A patch that mixes oily and charged side chains poses a chemical problem: a binder must cover nonpolar surface without stripping water from charges it cannot pair. Here the patch is built from helices and neighbouring loops in a sequence from the retrovirus-related Pol polyprotein of transposon TNT 1-94, from flowering plants. The binder is a nanobody. Every structure and every effect on binding described here is computed, not measured.

Target sequence: MTTKFEIQKFDRTNSFTLWQVKMRAVLTQQGLQKALLGKEKMPDSLTAEQKEEIDDKALTAIQLCLSDEVLREVLDEKTAAGLWLKLESLYMTKSLTNKLYLKQGLFILRMAEGTSM

Starting nanobody: DVQLVESGGGLVQAGGSLRVSCAASGRLSWKYTLGWFRQAPGKEREFVAAILWFLDYAYYADSVKGRFTISRDSAKNTVYLQMNSLKPEDTAVYYCAAARRILYDGSPDEDEYDYWGQGTQVTVSS

Residues are numbered sequentially along each chain, without an antibody numbering scheme. Each design is compared with the reference, the best design so far, which is initially the starting nanobody.

## Design 1: position 58

With threonine in place of Ala58 in the binder's CDR2 loop, predicted affinity increases. Neither side chain holds a steady contact with the target, but nearby binder Asp56 gains a backbone-to-backbone hydrogen bond with target Phe5. The benefit may therefore be indirect, through the way the loop sits. This design becomes the reference.

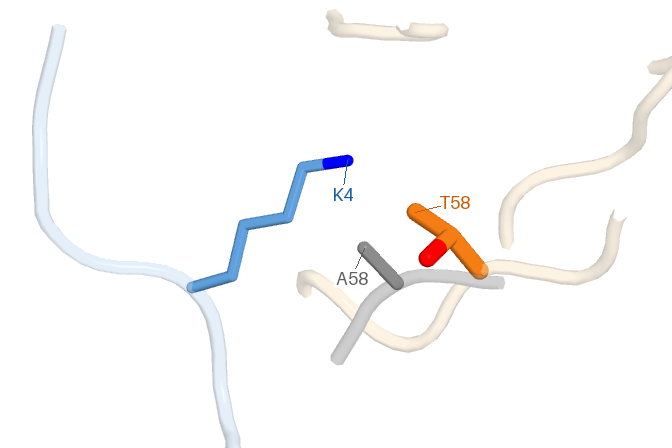
Threonine in place of binder Ala58 near target Lys4, with the old side chain gray, the new one orange and target residues blue. The close-ups each come from a single predicted structure, whose polar contacts are dashed; the text goes by what most predictions agree on, which may be fewer bonds.

## Design 2: position 54

Leucine in place of Phe54, also in CDR2, decreases predicted affinity sharply. The phenyl ring rests against Lys57 and Thr60 on a target helix, whereas the leucine design cannot be placed reliably. Leucine is hydrophobic too, so the site probably needs the ring's breadth as well as its nonpolar character.

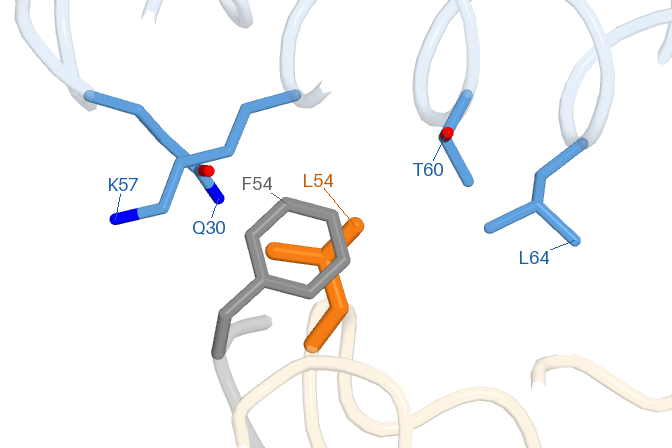
Leucine in place of binder Phe54, with target Gln30, Lys57, Thr60 and Leu64.

## Design 3: position 105

Predicted affinity decreases greatly with tyrosine in place of Asp105 in CDR3. The aspartate forms a salt bridge with target Lys9, despite lying near the like charge of target Asp68. With tyrosine, no dependable binding mode emerges, suggesting that the bridge is worth more than the repulsion costs.

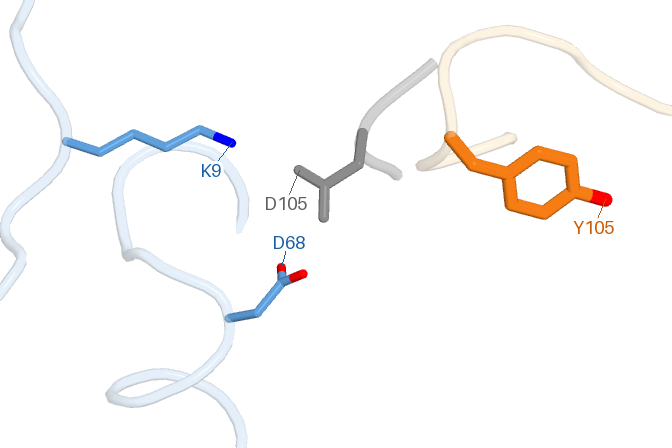
Tyrosine in place of binder Asp105, with target Lys9 and Asp68.

## Design 4: position 102

Alanine in place of Ile102 in CDR3 brings a large decrease in predicted affinity. Isoleucine lies against target Thr60, and without it the modelled complex is uncertain. A lone methyl group probably covers too little of the helix.

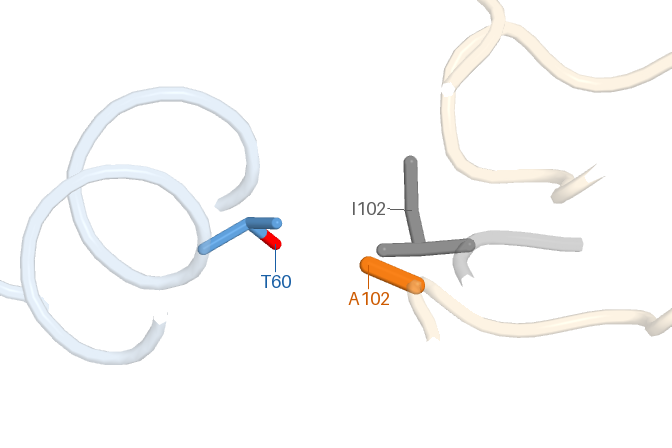
Alanine in place of binder Ile102, with target Thr60.

## Design 5: positions 57 and 104

This design has phenylalanine in place of Tyr57 and arginine in place of Tyr104, and predicted affinity increases. Binder Tyr57 touches target Phe5 and Leu64 and hydrogen-bonds to the Leu64 backbone. Lacking the hydroxyl, phenylalanine settles among target Ile7, Val26, Leu64 and Cys65, surroundings that suit a plain hydrocarbon ring.

Binder Tyr104 lies against target Thr60 and Leu64 and hydrogen-bonds to Gln63. Arginine keeps the Leu64 contact, bonds to the backbone of target Gln63 and Leu66, and forms a salt bridge with target Asp68, though it comes near the positive Lys9. Elsewhere, binder Lys31 pairs with target Asp56, and binder Ile102 reaches target Leu64 as binder Leu52 leaves it. Neither substitution can be credited alone, and both enter the reference.

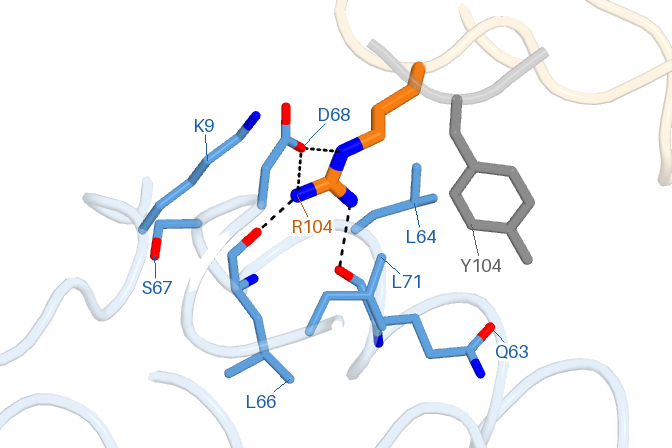
Arginine in place of binder Tyr104, with target Lys9, Gln63, Leu64, Leu66, Ser67, Asp68 and Leu71.

## Design 6: position 55

Predicted affinity increases with isoleucine in place of Leu55 in CDR2. Leucine touches target Gln30 and Ala61, while isoleucine keeps only Gln30. Binder Phe54 takes over Ala61, binder Thr58 gains a backbone hydrogen bond with target Thr2, and the salt bridge from binder Lys31 disappears. Branching closer to the backbone may seat the neighbouring residues better. Ile55 is carried forward.

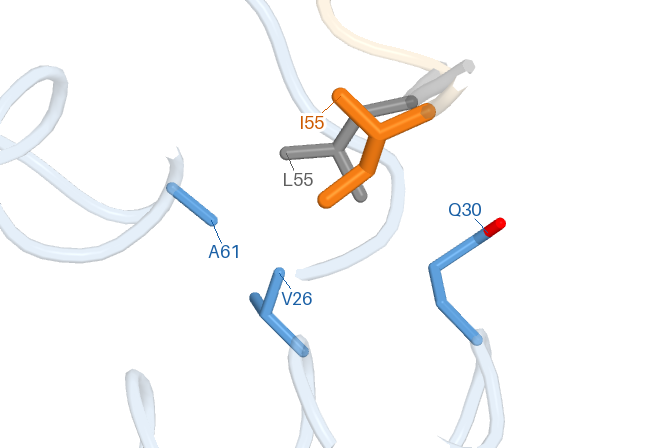
Isoleucine in place of binder Leu55, with target Val26, Gln30 and Ala61.

## Design 7: position 59

With histidine in place of Tyr59 in CDR2, predicted affinity decreases steeply. Tyrosine leans on target Met1, and the histidine design has no well-defined placement. A smaller, more polar ring may cover methionine poorly, although this contact hardly explains so large a loss.

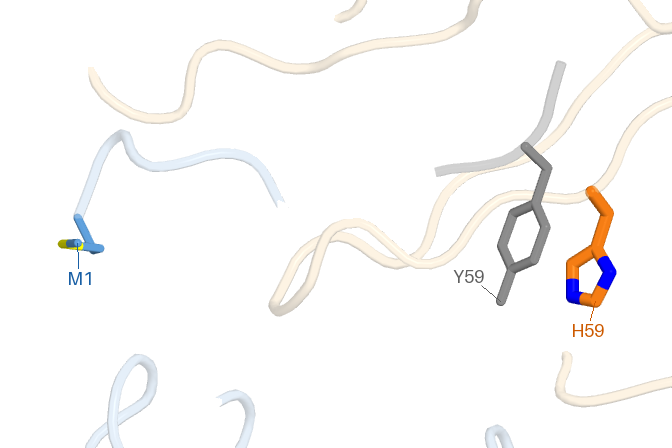
Histidine in place of binder Tyr59, with target Met1.

## Design 8: positions 104 and 105

Tryptophan in place of both Arg104 and Asp105 decreases predicted affinity. Binder Trp104 meets target Gln63, Leu64 and Leu71 but gives up arginine's backbone hydrogen bonds and its bridge to Asp68. Binder Trp105 finds no lasting partner, so the bridge to target Lys9 goes too. CDR2 also loses contacts with target Met1, Thr2 and Thr3. Added bulk apparently does not repay these losses, and Arg104 and Asp105 stay.

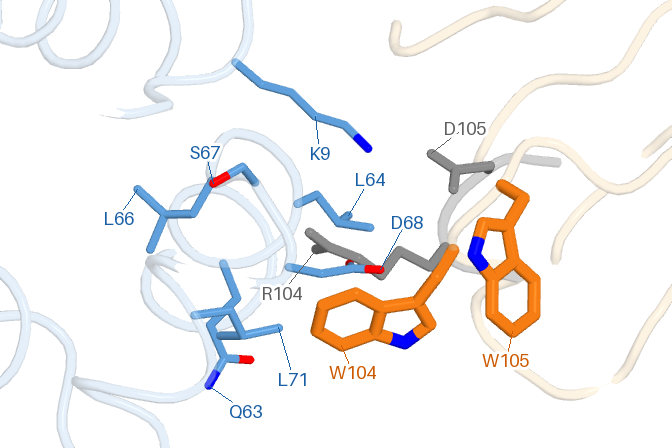
Tryptophan in place of binder Arg104 and Asp105, with target Lys9, Gln63, Leu64, Leu66, Ser67, Asp68 and Leu71.

## Design 9: positions 56 and 105

When glutamate stands in place of Asp56 and serine in place of Asp105, predicted affinity decreases. Binder Asp56 only grazes target Thr2, Thr3 and Gln30, whereas the longer glutamate forms a salt bridge with target Lys4. Serine, however, abandons target Lys9. Salt bridges may not be interchangeable, though the separate effects are unknown. Neither substitution is kept.

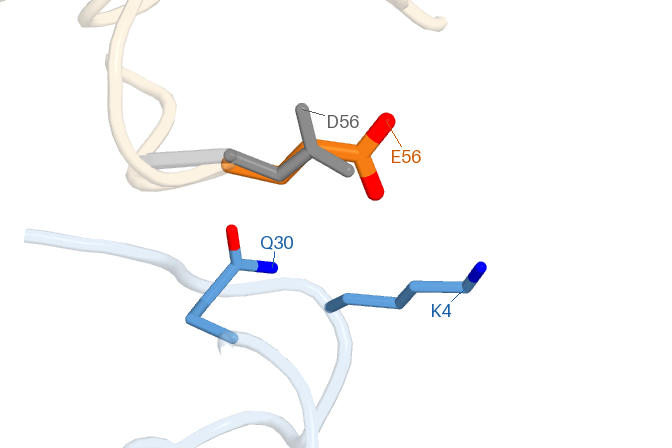
Glutamate in place of binder Asp56, with target Lys4 and Gln30.

## Design 10: position 102

A large decrease in predicted affinity follows glutamine in place of Ile102. Both side chains touch target Thr60 and Leu64, so the contacts alone do not explain it. Pressing an amide against nonpolar atoms probably costs hydration without compensation. Together with the alanine result, this suggests that the position needs both bulk and hydrophobicity.

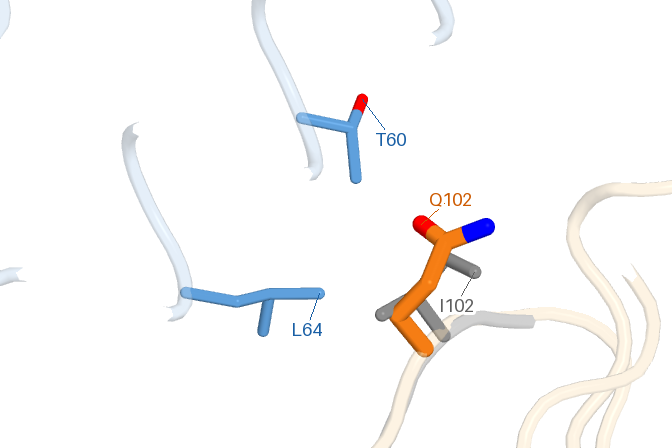
Glutamine in place of binder Ile102, with target Thr60 and Leu64.

## Design 11: position 54

Lysine in place of Phe54 decreases predicted affinity greatly. The reference ring spans target Lys57, Thr60 and Ala61, but the lysine design finds no convincing position. A flexible chain is probably a poor stand-in for a flat ring, and its charge may be unwelcome beside target Lys57.

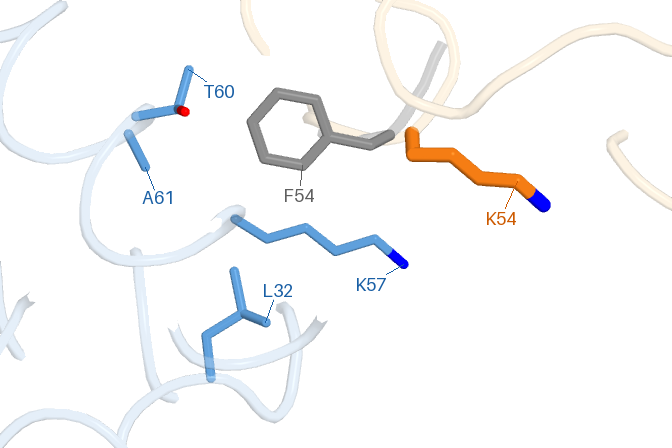
Lysine in place of binder Phe54, with the variant laid onto the reference pose beside target Leu32, Lys57, Thr60 and Ala61.

## Design 12: positions 54 and 59

With glycine in place of Phe54 and leucine in place of Tyr59, predicted affinity decreases sharply. The binder loses the ring covering target Lys57, Thr60 and Ala61 and the ring against target Met1, and its placement becomes unreliable. Earlier results make the loss of Phe54 a plausible cause by itself, so little can be inferred about leucine at position 59.

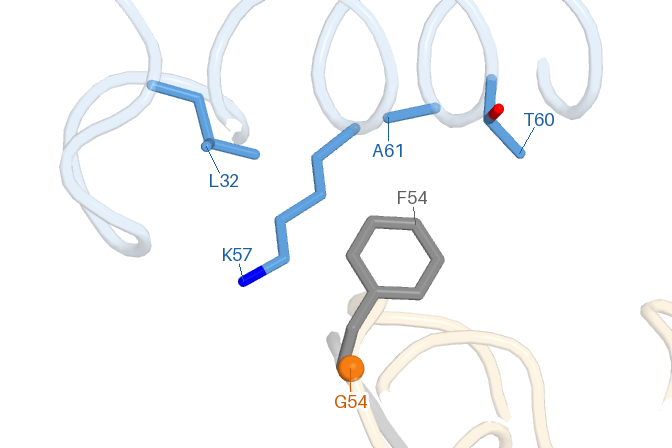
Glycine in place of binder Phe54, with the variant laid onto the reference pose beside target Leu32, Lys57, Thr60 and Ala61.

## Design 13: positions 58 and 105

Asparagine in place of Thr58 and glutamine in place of Asp105 together produce a large decrease in predicted affinity. In the reference, binder Thr58 bonds to the backbone of target Thr2 through both backbone and side chain, and binder Asp105 pairs with target Lys9. Neither replacement keeps a steady contact. The nanobody shifts, separating its Trp30 from target Thr60, its Phe54 from Ala61 and its Phe57 from Met1. This design cannot show which substitution is responsible.

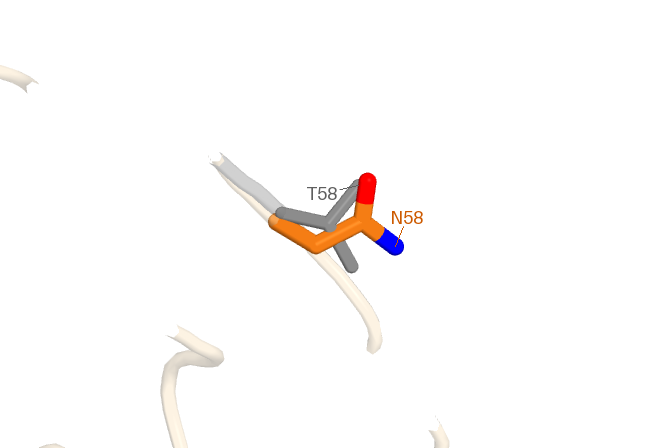
Asparagine in place of binder Thr58, with the old binder laid onto the new pose and no target residue close enough to draw.

## Design 14: position 54

Predicted affinity decreases steeply with serine in place of Phe54. The ring's contacts with target Lys57, Thr60 and Ala61 give way to an uncertain complex. Small, polar serine presumably leaves this stretch of helix uncovered, again pointing to a need for a broad nonpolar face.

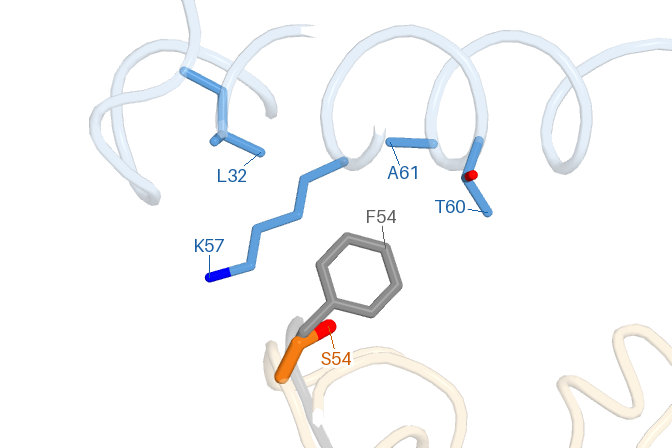
Serine in place of binder Phe54, with the variant laid onto the reference pose beside target Leu32, Lys57, Thr60 and Ala61.

## Design 15: positions 57 and 104

Tyrosine in place of both Phe57 and Arg104 decreases predicted affinity greatly. Binder Phe57 nestles among target Met1, Thr3, Val26, Ala61, Leu64 and Cys65, whereas tyrosine returns to Phe5 and Leu64. Binder Tyr104 recovers its old contacts with target Thr60, Gln63 and Leu64 but lacks arginine's backbone bonds and salt bridge.

The nanobody shifts. Its Leu52 and Asp56 regain target Leu64 and Phe5, respectively, while its Thr58 and Tyr59 release target Thr2 and Met1. This reversal supports Phe57 and Arg104 as a pair, still without separating them.

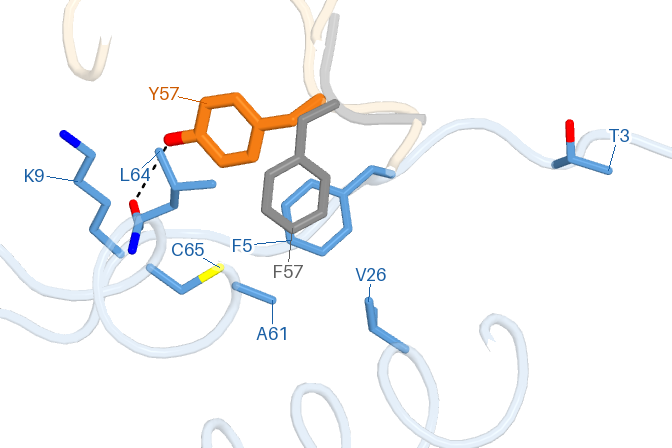
Tyrosine in place of binder Phe57, with target Thr3, Phe5, Lys9, Val26, Ala61, Leu64 and Cys65.

## Design 16: position 58

With asparagine in place of Thr58 alone, predicted affinity is essentially unchanged. The backbone-to-backbone bond with target Thr2 survives, and only the side-chain bond goes, so that bond seems dispensable. The loss in design 13 therefore probably comes from glutamine at position 105, or from the combination. The reference keeps Thr58.

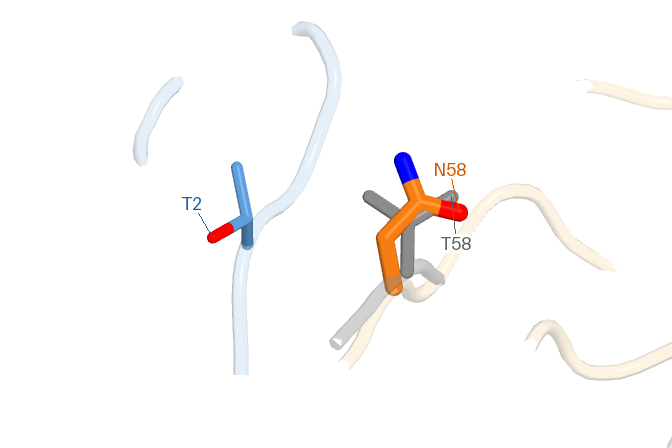
Asparagine in place of binder Thr58, with target Thr2.

## What the predictions favor

The best design overall is design 6, which carries Ile55, Phe57, Thr58 and Arg104. Its interface is modelled with confidence, and its predicted affinity is far higher than that of the starting nanobody.

Final nanobody: DVQLVESGGGLVQAGGSLRVSCAASGRLSWKYTLGWFRQAPGKEREFVAAILWFIDFTYYADSVKGRFTISRDSAKNTVYLQMNSLKPEDTAVYYCAAARRILRDGSPDEDEYDYWGQGTQVTVSS

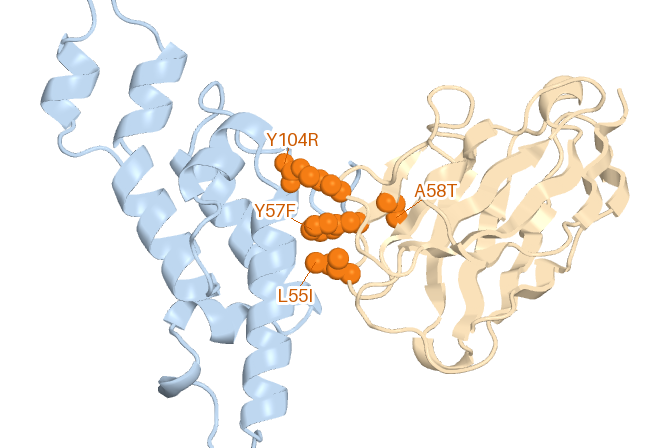
The final complex, with the target pale blue, the binder pale orange and side chains that differ from the start as orange spheres.

The predictions favor nonpolar cover along the target helix running through Lys57, Thr60, Ala61 and Leu64. That means an aromatic ring at binder position 54 and a bulky aliphatic side chain at 102, alongside binder Trp30, which is never varied. In CDR2, they prefer isoleucine to leucine at 55, tyrosine to histidine at 59, and threonine or asparagine at 58, where the backbone bonds to target Thr2.

They also favor phenylalanine at binder position 57, near target Val26 and Cys65, together with arginine at 104 facing target Asp68. Beside that arginine, aspartate at 105 pairs with target Lys9, and every design lacking it has lower predicted affinity. The changes to avoid are removing the ring at 54, making 102 small or polar, and trading the CDR3 charges for neutral side chains.